# Editing a nanobody against a cyclophilin-like protein

Our target is a cyclophilin-like domain-containing protein from Lactobacillaceae.

Target sequence, possibly a single domain: MKKISIEVQGKLYLAELEESKVSNEIQEQLPLNLKLNRSGSNEYYNSLPKSIKATANGTSHVQPGYIYYFAGSNAFSLNFADLNISPYSVIEIGRIVDSSLIEVLINGPETIDIKITLL

Starting nanobody, numbered sequentially like the target: QVQLVETGGGLVQAGGSLRLSCAASGNIFSKLFMGWYRQAPGKQRELVAAIGVGDETNYADSVQGRFTISRDNAKNAVYLQMNSLTPEDTAVYFCNAVRFGGGSYKPKYEYWGQGTQVTVSS

Computed backbone of the complex, before any changes:
């Protein structure tokens, strides 16, 4: 696991990214500034600036506090609720360590600006 | 627009195999999420298998280990290899394609074929 910080609303939160081919390609794009959109009641997401070439098996069962990549739209996702998205799948790339960020996401606005930095 | 045409259906004895093919029109095939669904008489349409843009696969429990979905982006085609067929696999099989947008896993456009009949006799 690689330690990262996620800055939201001027505050830094600890998270981790996996050391996988997909996650490593995402890490090569860090630091990132992203404007994330809220979708339904489970995630904040947006497309990455560069495409990912690597592939991996995914999951249809998204969980709170996990960080996902969706190949269908080249999307980075911070998840804050449990949901079954079958038949679609997302690739787990990391998790939020500082659980207070999960509460921020649950109660957050329609969009948030985040900055993602390798520690 | 995407048009989907299924082929390869037919009558087969239990224990046999079939390979379904779905040809997709257009030049965006590599960006499509592709799937096979089936509908038996008197039942709701159900997912059989799906293959994502990143080649990630998903199978219904009832077909896991017997069916294999694959895609060929050069031929604009998706395939369903069906082995060890039983009468419970008898259904109309539909090809499905989805295009996503906006960084979301919510479908932006969805396309369906007309279906191909698979009948498995005992």
């Amino acid at each position: 696991m690689k330690k990262i910080s996620i800055e939201v609303q001027g505050k830094l939160y600890l998270a981790e990214l996996e050391e996988s081919k997909v996650s490593n390609e995402i890490q090569e794009q860090l630091p990132l500034n992203l404007k994330l959109n809220r979708s339904g009641s489970n995630e904040y997401y947006n497309s990455l600036p560069k495409s990912i070439k690597a592939t991996a098996n995914g999951t249809s069962h998204v969980q709170p506090g996990y960080i996902y990549y969706f190949a269908g739209s080249n999307a980075f996702s911070l998840n804050f609720a449990d949901l079954n998205i079958s038949p679609y799948s997302v690739i787990e790339i990391g998790r939020i360590v500082d659980s207070s960020l999960i509460e921020v996401l649950i109660n957050g606005p329609e969009t948030i600006d985040i900055k993602i930095t390798l520690l | 627009q995407v048009q989907l045409v299924e082929t390869g259906g037919g009558l087969v004895q239990a224990g046999g195999s079939l390979r379904l093919s779905c040809a997709a029109s257009g030049n965006i095939f590599s960006k499509l999420f592709m799937g096979w669904y089936r509908q038996a008489p008197g039942k709701q349409r159900e997912l059989v298998a799906a293959i994502g843009v990143g080649d990630e696969t998903n199978y219904a429990d009832s077909v896991q280990g017997r069916f294999t979905i694959s895609r060929d982006n050069a031929k604009n085609a998706v395939y369903l290899q069906m082995n060890s067929l039983t009468p419970e696999d008898t259904a109309v099989y539909f090809c499905n394609a989805v295009r996503f947008g906006g960084g979301s896993y919510k479908p932006k456009y969805e396309y369906w074929g007309q279906g191909t009949q698979v009948t498995v006799s005992s």

None of these binders has been made or tested, so every structure and binding effect is a prediction.

## V53P and F100T

Per the model, V53P with F100T probably impairs recognition of the target. In the starting design, our baseline, V53 of CDR2 rests against the target's A71 and G72, while F100 of CDR3 lies against its F70, G72 and Y88. The variant cannot be placed reliably. Proline restricts the backbone and threonine gives up an aromatic ring, so either could be responsible. We keep neither.

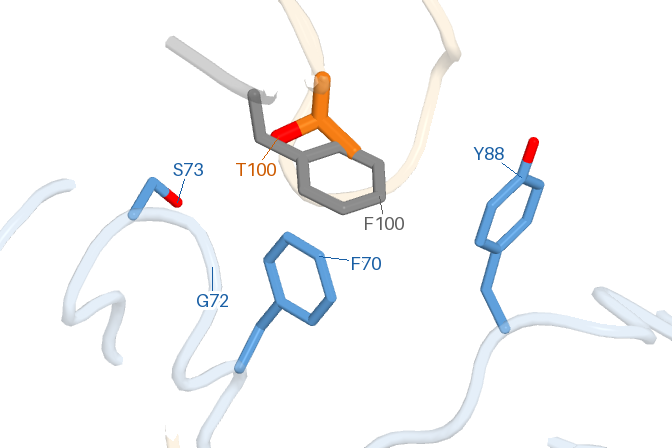
F100T beside target F70, G72, S73 and Y88, with the old side chain gray, the new one orange and target residues blue. Throughout, dashed lines are the polar contacts of just the one model drawn; the description keeps to bonds found in a majority of the models.

## G54H and D55L

By the model's reckoning, the G54H and D55L variant is a stronger binder than the baseline. In CDR2, G54 only grazes the target's T55 and A71, whereas histidine settles against both. Binder position 55 makes no lasting contact as aspartate or leucine, and V53 loses touch with target G72. The histidine plausibly fills unused space, but we cannot separate its effect from removing the neighboring charge. Both edits enter the baseline.

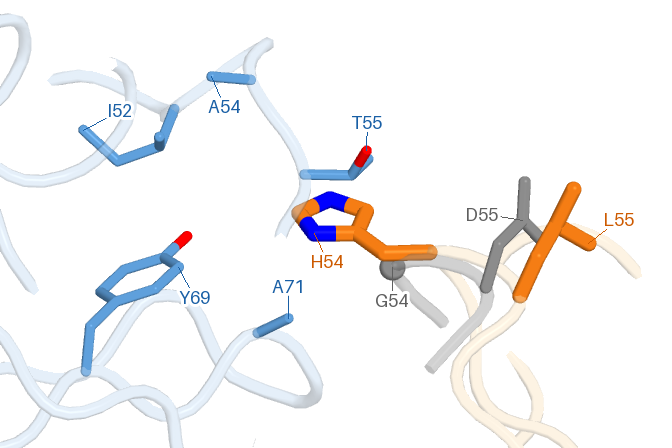
G54H and D55L with target I52, A54, T55, Y69 and A71.

## F33W

F33W likely makes the binder neither tighter nor looser than the baseline. In CDR1, phenylalanine meets the target's P87 and Y88; the larger tryptophan leaves P87 and spans F70, G72, Y88 and S89. The binder's H54 and N58 gain contacts, but its Y105 loses a hydrogen bond to target N42. Perhaps these changes cancel. The baseline stands.

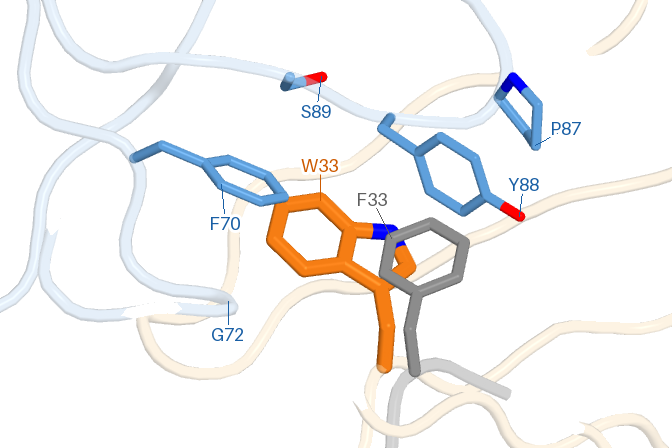
F33W with target F70, G72, P87, Y88 and S89.

## F100E

Per the model, F100E probably impairs recognition severely. The binder's ring sits against target F70, G72 and Y88, and with glutamate no dependable complex emerges. A carboxylate is costly to strip of water and presumably a poor partner for this aromatic patch. We keep phenylalanine.

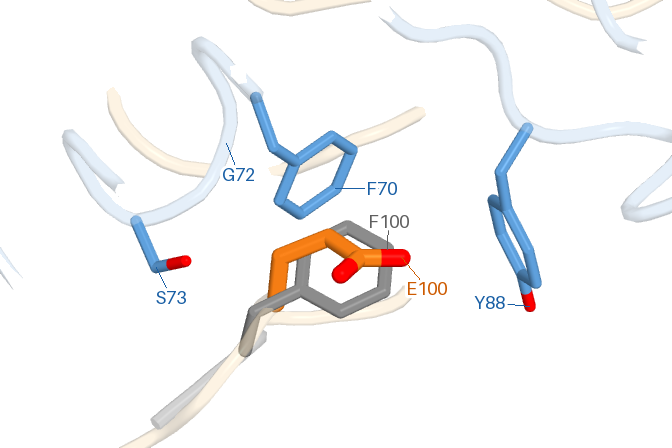
F100E, overlaid on the earlier design's pose, with target F70, G72, S73 and Y88.

## V53R and N58G

By the model's reckoning, V53R with N58G gives a weaker binder than the baseline. The binder's V53 touches target A71, and its N58, also in CDR2, hydrogen-bonds to target S86 and the backbone of P87. The variant's placement is uncertain. Glycine has no side chain to make those bonds, and arginine may be too bulky, but we cannot divide the blame. Both are dropped.

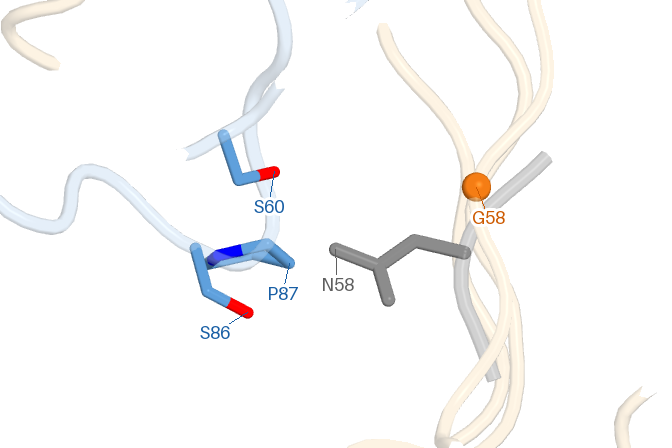
N58G with target S60, S86 and P87.

## F33W and S104N

Together, F33W and S104N likely make the binder tighter than the baseline. Tryptophan again trades target P87 for a broader surface, now F70, A71, G72, Y88 and S89. In CDR3, serine rests on target Y45, while asparagine only brushes S39, E43 and Y45. Meanwhile, the binder's H54 gains a backbone-to-backbone hydrogen bond with target A56, and its L55 reaches target T55.

Since F33W alone is predicted to be neutral, S104N seems to tip the balance, at least alongside tryptophan, though its own faint contacts don't explain why. We carry both forward.

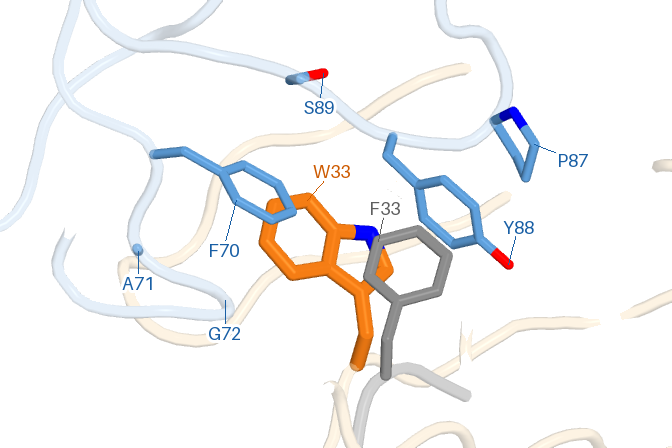
F33W with target F70, A71, G72, P87, Y88 and S89.

## A50F and V53R

Per the model, A50F with V53R probably does serious harm to recognition. Both CDR2 residues start with only glancing contacts. The new phenylalanine presses against target P87 and Y88, and the arginine hydrogen-bonds to the backbone of target A71. But the binder's W33 and E56 both lose target S89, and H54 loses its bond to target A56. The added bulk may be displacing useful neighbors. We keep neither edit.

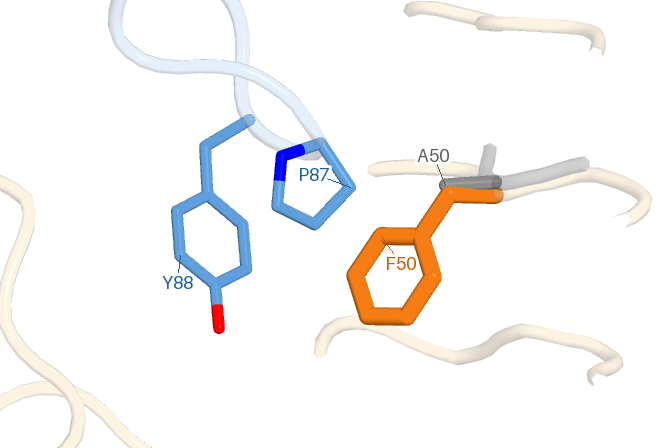
A50F with target P87 and Y88.

## V98G and N104S

By the model's reckoning, the V98G and N104S variant binds far more weakly than the baseline. These CDR3 residues touch lightly, V98 at target Y88 and N104 at target S39, E43 and Y45, yet the variant finds no convincing binding position. Glycine might loosen the base of the loop, and serine undoes an earlier edit; their shares are unknown. The baseline stays.

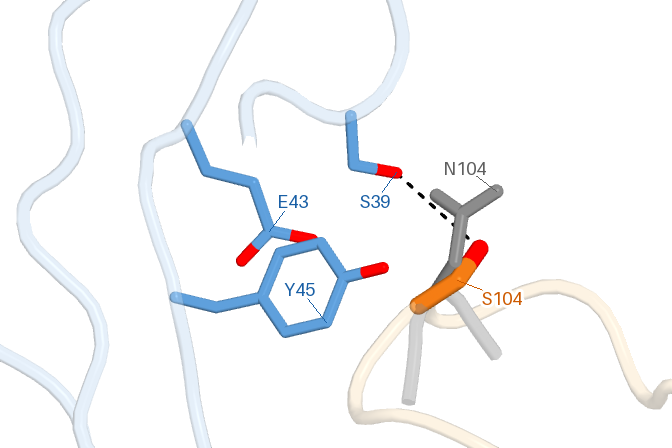
N104S with target S39, E43 and Y45.

## H54D

H54D likely makes the binder much looser than the baseline. Here the histidine hydrogen-bonds to the backbone of target I52, A54 and A56, the last through its own backbone, and lies against K53, T55, Y69 and A71. Aspartate retains only the contacts with T55 and A71. It is shorter, and its charged side chain cannot donate a hydrogen bond to a backbone carbonyl, which may explain the loss. Histidine stays.

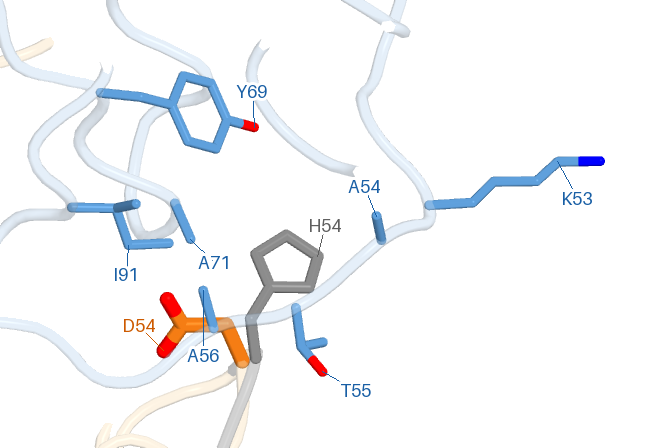
H54D with target K53, A54, T55, A56, Y69 and A71.

## H54Y and N104S

Per the model, H54Y with N104S probably weakens recognition greatly. Tyrosine keeps the hydrogen bond to target I52 and the contacts with T55 and A71, but loses histidine's other partners. Serine returns to target Y45, while the binder's W33 loses target G72 and S89. Tyrosine may be too long for the histidine's niche, although the serine could contribute too. Neither is retained.

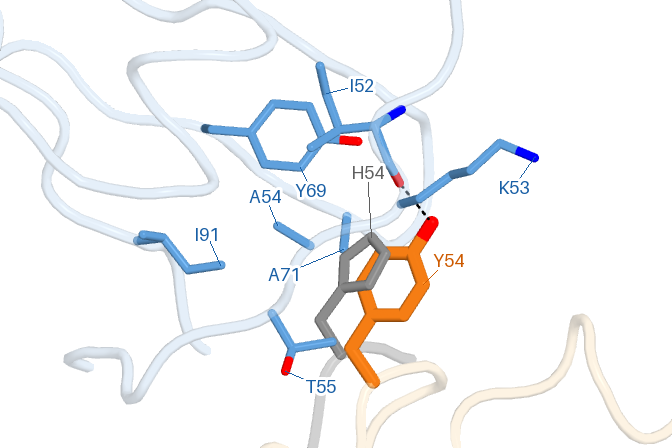
H54Y with target I52, K53, A54, T55, Y69 and A71.

## Y105I

By the model's reckoning, the Y105I variant is a weaker binder than the baseline. This CDR3 tyrosine hydrogen-bonds to target E43 and nestles against E43, F70, I85 and V90. Isoleucine keeps F70 and I85 and adds Y88, but loses E43 and V90; the binder's H54 also sheds contacts. This spot seems to suit a long ring with a polar tip, so we keep tyrosine.

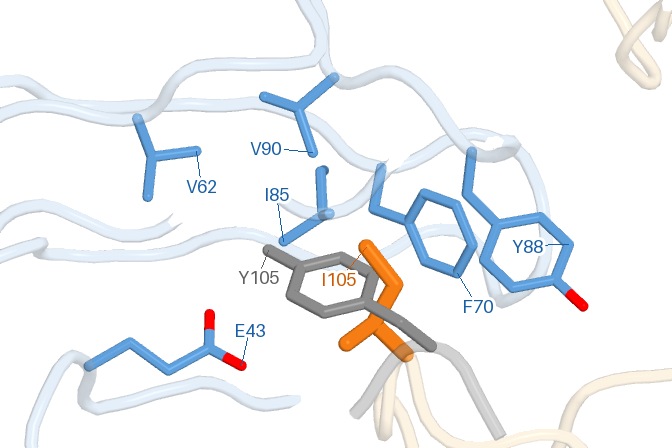
Y105I with target E43, F70, I85, Y88 and V90.

## P107M

P107M likely loosens binding relative to the baseline. The CDR3 proline leans on target Y88, which methionine scarcely reaches. The binder's N104 gains hydrogen bonds to target E43 and Y45, but Y105 loses its own to E43. Proline's rigid ring may both fit the target's tyrosine and hold the loop in shape. It stays.

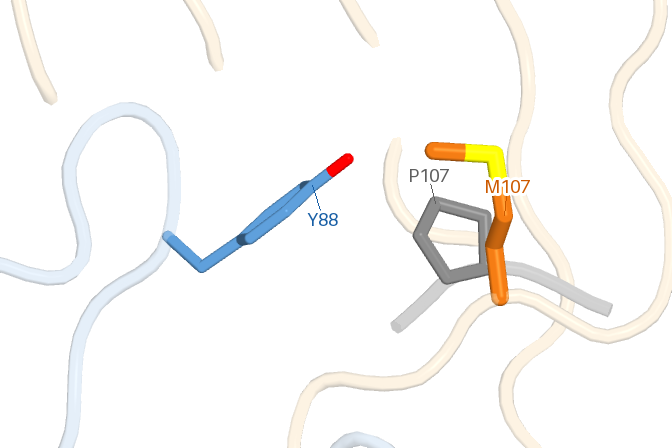
P107M beside target Y88.

## G103H

Per the model, G103H probably enhances recognition of the target. Glycine and histidine alike only skim target Y45 and S73, so look at the rest of the binder. N104 gains a hydrogen bond to target E43 and contact with Y45, and T57 gains a backbone hydrogen bond to target N57. Replacing a flexible glycine may steady CDR3 in a useful shape. G103H joins the baseline.

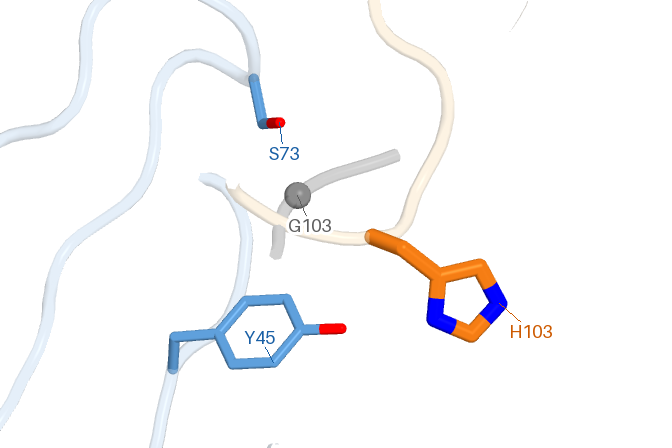
G103H with target Y45 and S73.

## V53T

By the model's reckoning, the V53T variant is a stronger binder than the baseline. Threonine is about valine's size, with a hydroxyl replacing a methyl, and both make only marginal contact with target A71. The binder's H54 actually loses target K53, Y69 and its bond to A54, so the contacts don't explain the gain. We carry V53T forward.

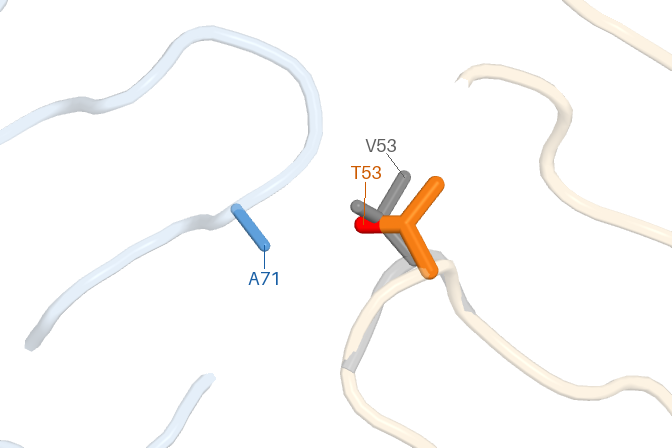
V53T beside target A71.

## F100Q

F100Q likely leaves the binder far looser than the baseline. Phenylalanine still covers target F70, G72 and Y88, and with glutamine the model cannot settle on a complex. Glutamine is uncharged, so charge alone is unlikely to explain the earlier glutamate result. Both lack the flat, nonpolar ring, as does threonine. We keep F100.

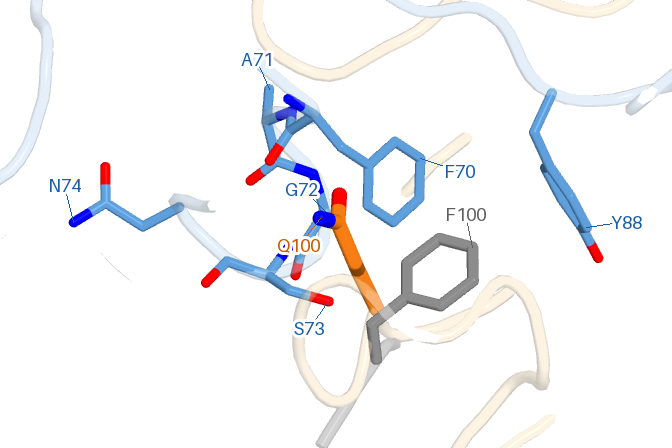
F100Q, overlaid on the earlier design's pose, with target F70, A71, G72, S73, N74 and Y88.

## P107S

Per the model, P107S probably impairs recognition heavily. Proline's contact with target Y88 disappears, and serine finds no stable partner. The binder's H103 and K106 pick up hydrogen bonds to target S73 and S39, but N104 loses its bond to S73 and its close fit against E43 and F70. As with methionine, the loop appears to rearrange without proline. The baseline holds.

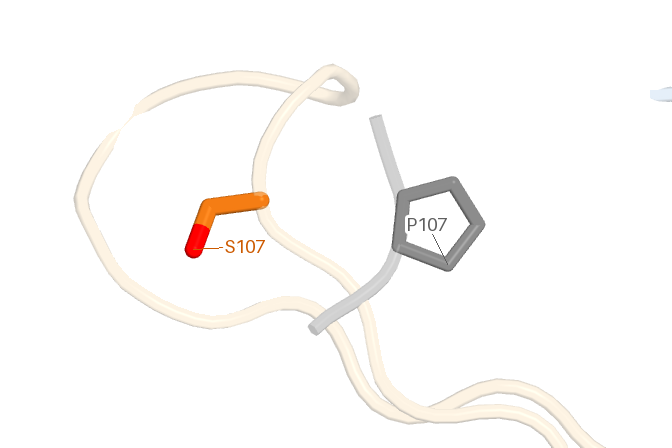
P107S, with the old binder overlaid on the new pose and no target residue near enough to draw.

## H54Y and Y109D

By the model's reckoning, H54Y with Y109D gives a much weaker binder than the baseline. The histidine bonds to the backbone of target I52 and A56 and touches A71, while Y109 in CDR3 has no consistent target contact. No trustworthy arrangement is found for the variant. Tyrosine may again fit poorly at 54, but Y109D could also disturb the loop. We discard both.

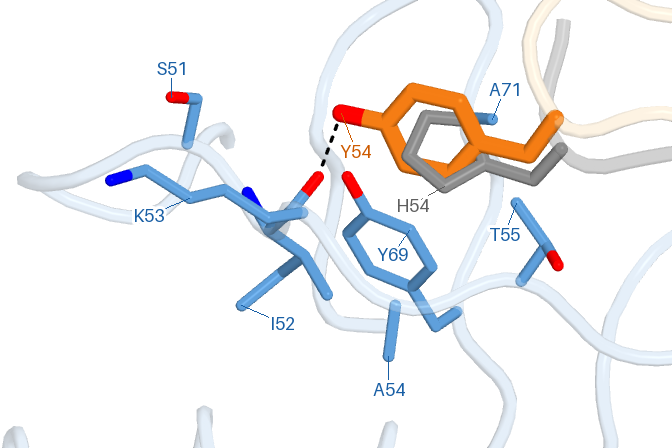
H54Y with target S51, I52, K53, A54, T55, Y69 and A71.

## E56R

E56R likely makes the binder much looser than the baseline. This CDR2 glutamate lies along target S89 and I91, and with arginine the binder's position becomes unreliable. The edit lengthens the side chain and reverses its charge. With no salt bridge seen for the glutamate, we cannot say which matters. E56 stays.

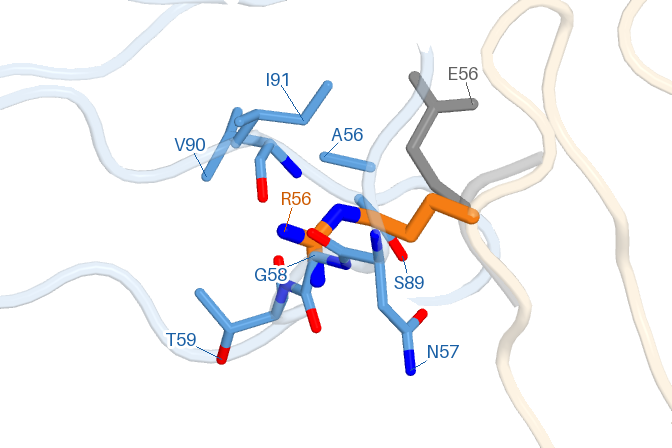
E56R, overlaid on the earlier design's pose, with target A56, N57, G58, S89, V90 and I91.

## What this target wants

Our best design carries F33W, V53T, G54H, D55L, G103H and S104N. It is predicted to bind far better than the starting nanobody, with a confidently modelled interface.

Final sequence: QVQLVETGGGLVQAGGSLRLSCAASGNIFSKLWMGWYRQAPGKQRELVAAIGTHLETNYADSVQGRFTISRDNAKNAVYLQMNSLTPEDTAVYFCNAVRFGGHNYKPKYEYWGQGTQVTVSS

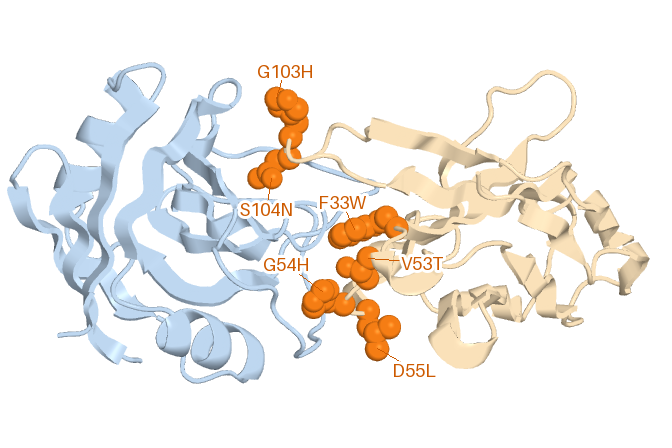
The final complex, with the target pale blue, the binder pale orange and side chains that differ from the start as orange spheres.

The predictions favor rings over the target's F70, G72 and Y88: phenylalanine at binder position 100, tryptophan at 33 (though phenylalanine does about as well in isolation), and proline at 107 against Y88. Beside them, they favor tyrosine at binder position 105 and asparagine at 104, both hydrogen-bonding to target E43, with histidine over glycine at 103.

In CDR2, they favor a compact threonine at 53, histidine at 54 to bond with the target's loop backbone at I52 and A56, and glutamate at 56 against target S89 and I91. The binder's N58 bonds to target S60, S86 and P87, although its value is never isolated, and neither is that of L55.

The predictions argue against polar replacements for the binder's F100, aspartate at 54, arginine at 56, isoleucine at 105 and giving up P107. Less certainly, since these edits come in pairs, they discourage bulk at 50 and 53, tyrosine at 54 and glycine at 58 or 98. Above all, they favor edits that preserve the binder's main anchors, because a new contact can cost more than it brings.